# Nanobody mutations against a universal stress protein

The target is the universal stress protein of Amylibacter sp. SFDW26.

Target sequence: MTMYSKILIPIAPDHLGHVAAALELAEVLRAKDGKIILMSAIEAAPAHMQSHMPDDYLIKEKAEAVAKLQKDADGHGNTEVMVVTGKPSGSILEHAKLTNSDCIIIGSHKPDYMDYFIGSTAARVVRHAQCSVHVIR

Starting nanobody, numbered sequentially: QVQLQESGGGLVQAGGSLRLSCAASGSTTPISSGGWYRQAPGKQREFVAISEKTFLAYAGSVKGRFTISRDNAKNTVYLQMNSLEPEDTAVYYCNVKRSKLYYWGQGTQVTVSA

Modelled complex:
Amino acid sequence: MTMYSKILIPIAPDHLGHVAAALELAEVLRAKDGKIILMSAIEAAPAHMQSHMPDDYLIKEKAEAVAKLQKDADGHGNTEVMVVTGKPSGSILEHAKLTNSDCIIIGSHKPDYMDYFIGSTAARVVRHAQCSVHVIR
Amino acid sequence: QVQLQESGGGLVQAGGSLRLSCAASGSTTPISSGGWYRQAPGKQREFVAISEKTFLAYAGSVKGRFTISRDNAKNTVYLQMNSLEPEDTAVYYCNVKRSKLYYWGQGTQVTVSA
Repeated sequence: MTMYSKILIPIAPDHLGHVAAALELAEVLRAKDGKIILMSAIEAAPAHMQSHMPDDYLIKEKAEAVAKLQKDADGHGNTEVMVVTGKPSGSILEHAKLTNSDCIIIGSHKPDYMDYFIGSTAARVVRHAQCSVHVIR
Repeated sequence: QVQLQESGGGLVQAGGSLRLSCAASGSTTPISSGGWYRQAPGKQREFVAISEKTFLAYAGSVKGRFTISRDNAKNTVYLQMNSLEPEDTAVYYCNVKRSKLYYWGQGTQVTVSA
């Protein structure tokens, strides 16, 4: 009976706080001592927009994401949070490799009425991941 | 792998000072970012301070009282906490970036009595 030892759950910044389904699935799929990593990737603003922002805007945005992810992680043993700066699909793939995650659980999109497309981030992760990928619709 | 050793917490009276340390070991790669977060009972984990490459940032509630620093030769991040208030009571967690990965310490308790 094979269960995952390390599950990466990337959460888009605009979906923080909407992770219950992914966490419930991870609890079912993980080995008894398996680790869950909740991850969010924050893109830096374009250079022309940065002149209109506080000097520490990325730090504030990162801190807010950490707080929300940690709240999601509370109540789940052996669960860590990770917030990085970078493009979503590339950051997910890189960190799945760096952490030796053997499973990625990724939402295809925030549950919205009428959305019948898989998002571009999830599509790229499915195409390029070197580990199992579960897509939650 | 990377191990973090936090120290310096404890019980202190209001107005007092503490210095937290977070030493990173288990790799030859220097730390590129070090920061501190804290979490009081029943509250969300909140940002305290970060030293990232060439800049420093502080939460408004601690600015002017707390100072973050790094010793890259020792791979250690420090938080000097002055003029402590009971509202600073929390578990303090260091968060260190090394080799593109972020690592959390296990937390150290700081308790400030009135």

Every structure and outcome here is a computational prediction, not a laboratory measurement.

## E52K, K100S, L101F

What do E52K, K100S and L101F do to the starting nanobody?

Prediction: The effect is strongly negative, with no reliable binding position. Binder K100 had a salt bridge to target E94 and, like binder L101, touched target L98. Losing that bridge may contribute, but no mutation is tested alone.

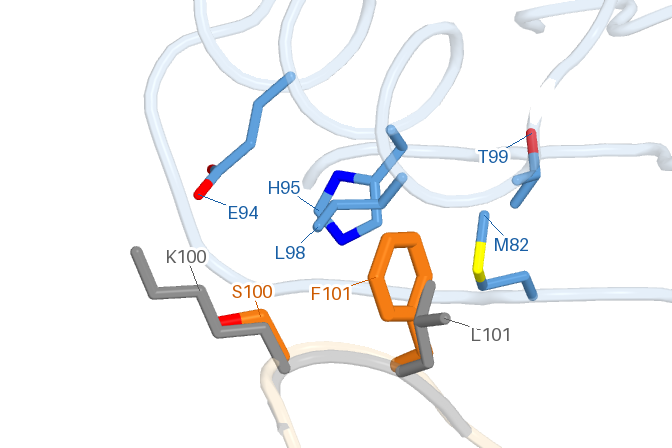
L101F and K100S overlaid on the earlier pose near target E94, H95 and L98, with old side chains gray, new ones orange and target residues blue. Here and below, any dashes link polar atoms that lie close in one sampled model; the discussion ignores those that don't recur across predictions.

## F55L, A57G, L101F, Y102R

How do F55L, A57G, L101F and Y102R fare?

Prediction: This mutant has a large negative effect and cannot be placed confidently. It alters binder residues that rested on target I59 and L98, and removes the tyrosine that hydrogen-bonded to target K62.

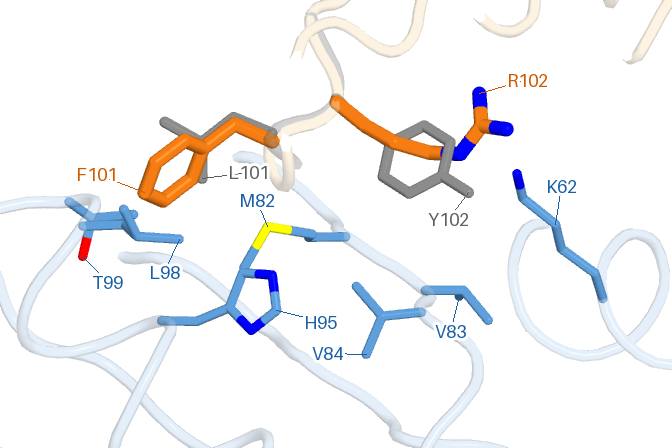
Y102R and L101F overlaid on the earlier pose near target K62, V84 and L98.

## A57V

What follows from A57V in CDR2?

Prediction: The effect is positive, and this mutant becomes the current lead. Alanine touched only target I59, whereas valine also reaches D56 and K60. Its branched, nonpolar side chain probably fills the space against this helix better.

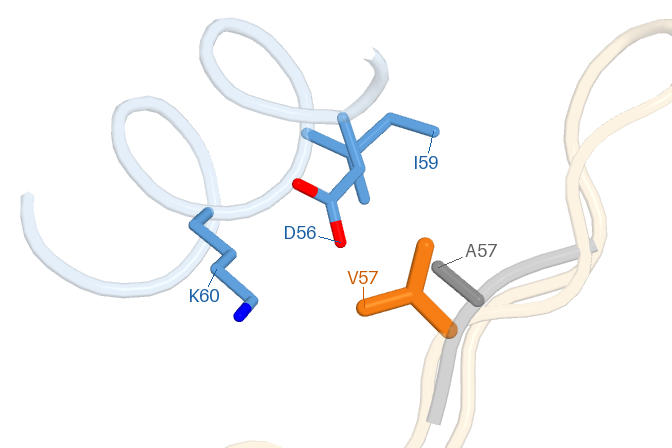
A57V beside target D56, I59 and K60.

## E52Y, F55Y, K100Y, Y102T

Do E52Y, F55Y, K100Y and Y102T help?

Prediction: Their effect is strongly negative, and the placement becomes uncertain. The mutations remove the charges behind the salt bridges from binder E52 to target K62 and binder K100 to target E94, which may be part of the cost.

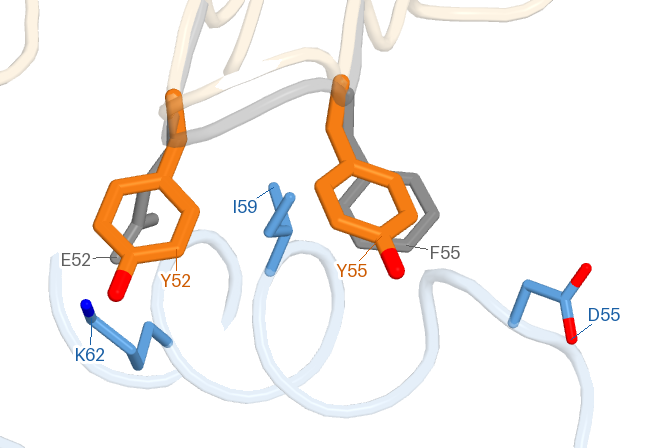
E52Y and F55Y overlaid on the earlier pose near target D55, I59 and K62.

## I31N, K97L, K100Y

What happens with I31N, K97L and K100Y?

Prediction: A positive effect makes this the current lead. Binder position 100 trades its salt bridge with target E94 for packing against the nonpolar M82. The nanobody shifts, and its framework R45 pairs with target D74. Binder positions 31 and 97 make no stable contact, though they could influence loop shape.

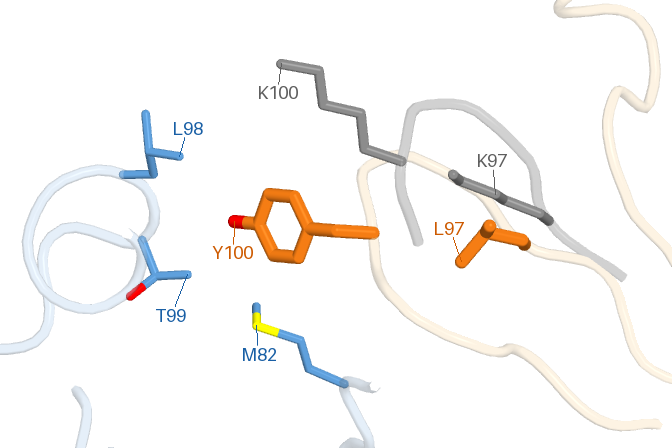
K100Y and K97L near target M82, L98 and T99, with the old binder overlaid on the new pose.

## F55L, L101R, Y102N

How does the current lead respond to F55L, L101R and Y102N?

Prediction: The effect is strongly negative. Binder R101 forms a salt bridge with target E80, but gives up packing on M82 and sits near the target's K6 and K35, which may repel it. Binder E52 also loses its bridge to target K62.

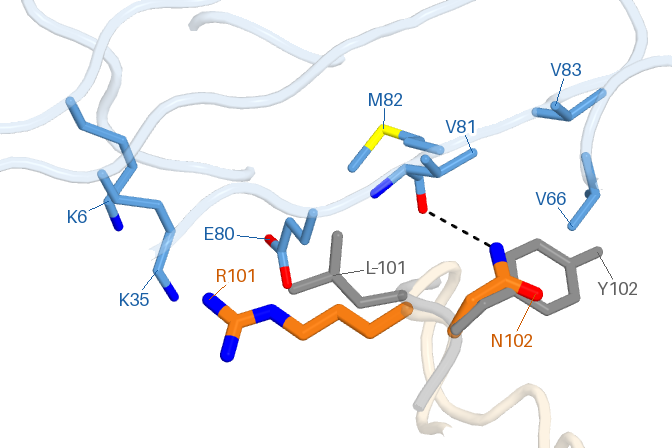
L101R and Y102N among target K6, K35, E80 and V81.

## E52S, Y100Q, Y102W

What comes of E52S, Y100Q and Y102W?

Prediction: A large negative effect follows, with no dependable pose. Serine cannot keep the salt bridge to target K62, and glutamine replaces the ring on target M82. Tryptophan may also be too bulky beside target V66 and V81.

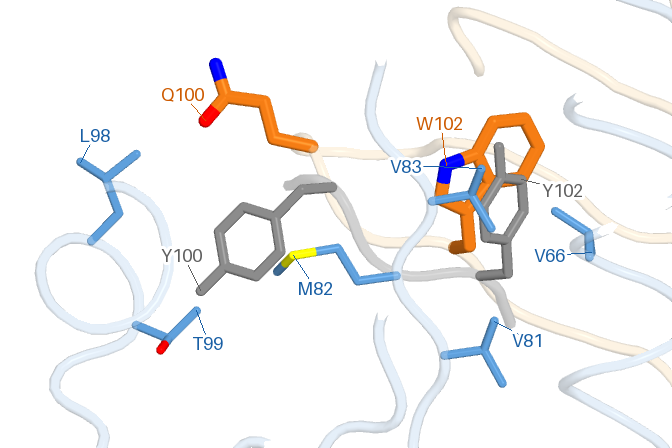
Y100Q and Y102W overlaid on the earlier pose near target V66, V81 and M82.

## I50V, N95L, L101M

Do I50V, N95L and L101M improve on the current lead?

Prediction: No, the effect is negative. Binder M101 adds contact with target I37, but the shorter V50 no longer reaches target A63, and binder R45 loses its bridge to target D74. Such losses may outweigh the gains.

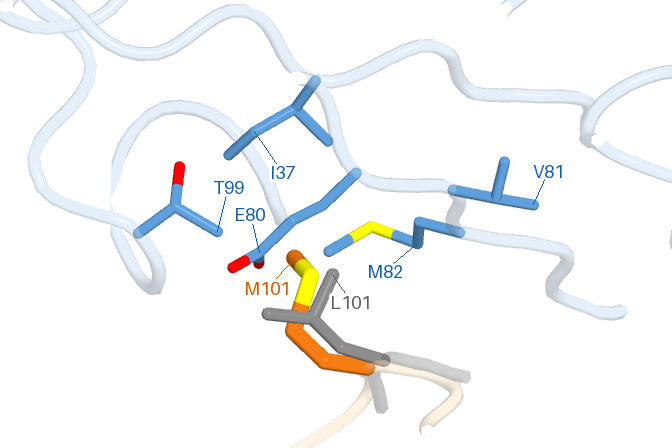
L101M beside target I37, E80 and M82.

## F55I, Y58W, Y102F, Y103F

What is the effect of F55I, Y58W, Y102F and Y103F?

Prediction: It is strongly negative. Binder I55 still touches target I59, and binder F102 keeps tyrosine's packing and backbone hydrogen bond with target V81. The modest contact changes do not explain so large a drop.

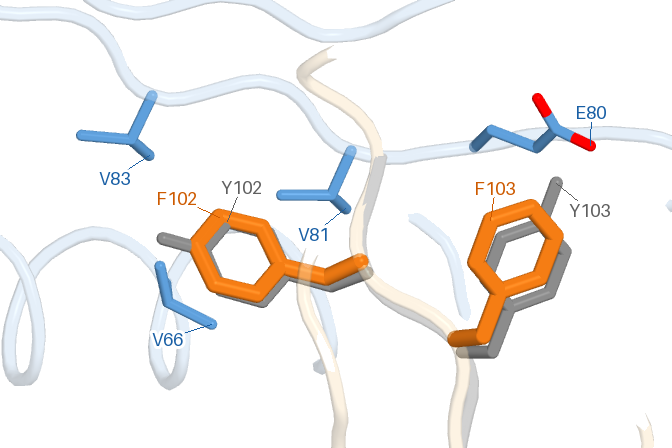
Y102F and Y103F near target V66, E80 and V81.

## F55V, Y58F, Y100H, L101E

How do F55V, Y58F, Y100H and L101E perform?

Prediction: Together they have a large negative effect. Binder H100 only grazes target M82, where tyrosine packed. Binder L101 lay against target E80 and M82, and the glutamate replacing it probably repels E80.

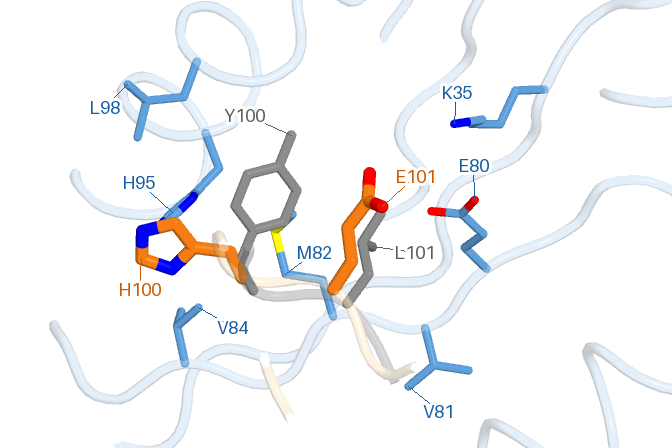
Y100H and L101E near target E80, M82 and H95.

## S33T, F55T, R98Q, L101I

Do S33T, F55T, R98Q and L101I help?

Prediction: Yes, the effect is positive, and the mutant becomes the current lead. Binder T55 keeps the contact with target I59, and binder I101 those with target E80 and M82. The other mutated positions make no lasting contact, so the gain has no evident source at the interface.

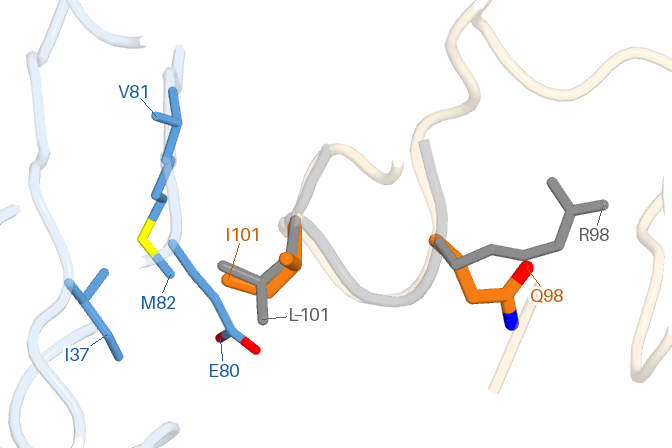
L101I and R98Q with target I37, E80 and M82.

## Y100F, I101T, Y102R

What happens with Y100F, I101T and Y102R?

Prediction: The effect is strongly negative, and no convincing pose emerges. Polar threonine and charged arginine replace side chains that packed against target V66, E80, V81 and M82, and may suit this largely nonpolar patch poorly.

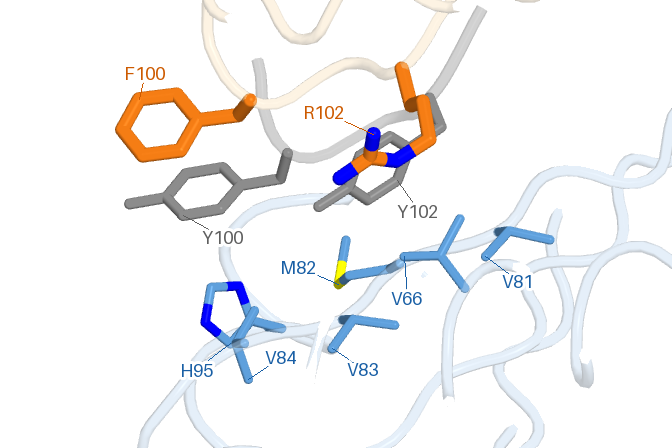
Y100F and Y102R overlaid on the earlier pose near target V66, V81 and M82.

## T55Y, Y100F, I101P

Where do T55Y, Y100F and I101P take the design?

Prediction: Their effect is negative, and large. Both new rings find additional contacts, but binder P101 only brushes target E80. Binder Y102 loses its backbone hydrogen bond to target V81, perhaps because proline constrains the loop. The salt bridge to target K62 also disappears.

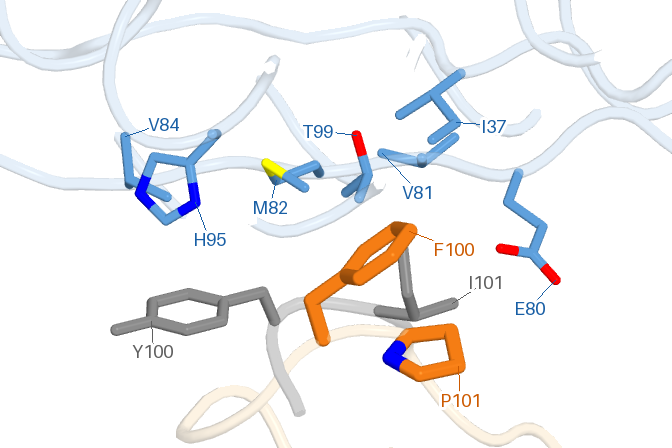
Y100F and I101P near target I37, E80, V81 and M82.

## Y58E, Y100F, I101Y, Y102M

How do Y58E, Y100F, I101Y and Y102M fare?

Prediction: This combination has a strongly negative effect. Binder Y101 loses isoleucine's packing on target M82, while binder M102 touches target V66 but lacks the backbone bond to V81. CDR3 seems to fit the target strand less closely.

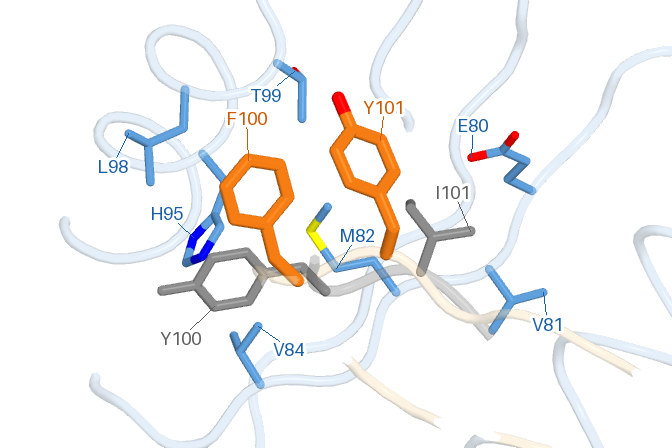
Y100F and I101Y near target E80, M82 and H95.

## V57L, Y58W, Y102R

What do V57L, Y58W and Y102R bring?

Prediction: They bring a large negative effect and an unresolved binding position. Leucine may fit less well than valine against target D56, I59 and K60, and arginine introduces charge where tyrosine met target V66 and V81.

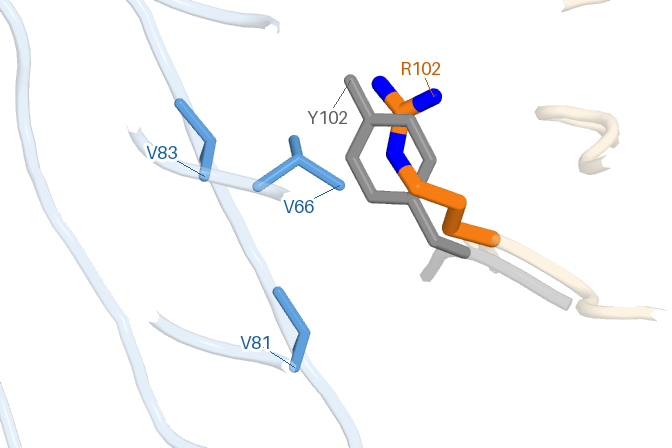
Y102R overlaid on the earlier pose near target V66, V81 and V83.

## Y100W, I101N, Y102M

Do Y100W, I101N and Y102M improve on the current lead?

Prediction: No, their effect is strongly negative, and the mutant has no trustworthy pose. These neighbouring positions covered target V66, E80, V81, M82 and H95. Because they change together, no single substitution can be blamed.

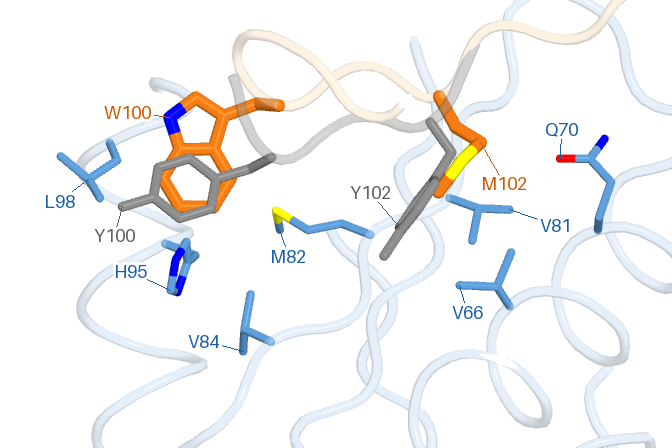
Y100W and Y102M with target V66, V81, M82 and H95.

## T29I, G34A, Y102V

What comes of T29I, G34A and Y102V?

Prediction: The effect is positive, making this the current lead. Binder V102 keeps the packing on target V66 and V81 and the backbone bond to V81, while binder Y100 gains a backbone bond to target V83. Valine's preference for extended backbones may help this pairing, though the CDR1 mutations, which make no stable contact, could act indirectly.

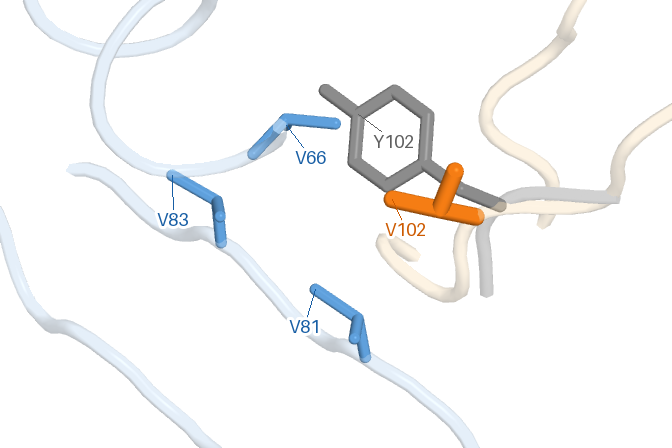
Y102V beside target V66, V81 and V83.

## What does this target want from a binder?

The best design carries T29I, I31N, S33T, G34A, F55T, A57V, K97L, R98Q, K100Y, L101I and Y102V. It is predicted to be far better than the start, with a confidently modelled interface.

Final sequence: QVQLQESGGGLVQAGGSLRLSCAASGSTIPNSTAGWYRQAPGKQREFVAISEKTTLVYAGSVKGRFTISRDNAKNTVYLQMNSLEPEDTAVYYCNVLQSYIVYWGQGTQVTVSA

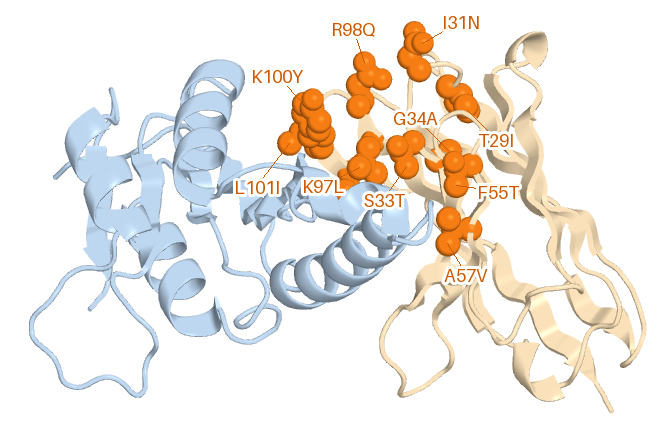
The final complex, with the target pale blue, the binder pale orange and mutated side chains as orange spheres.

The predictions favor a binder that covers the target helix from I59 to K71. Binder framework residues Y37, Q44, F47 and W104 lie along it, joined by I50, E52, T55 and V57 in CDR2. Valine at 57 is the only gain shown by a single mutation. Binder E52 supplies a negative charge for target K62, and position 55 needs no aromatic ring.

They also favor a CDR3 that pairs its backbone with target V81 and V83. The preferred binder side chains are tyrosine at 100, against target V84 and H95, and branched nonpolar residues after it: isoleucine at 101, against target I37, E80 and M82, and valine at 102, against target V66 and V81.

The predictions disfavor replacing binder E52, putting charged, polar, aromatic or proline residues at 101, and putting arginine at 102. These warnings all come from combined mutations, so each is an inference.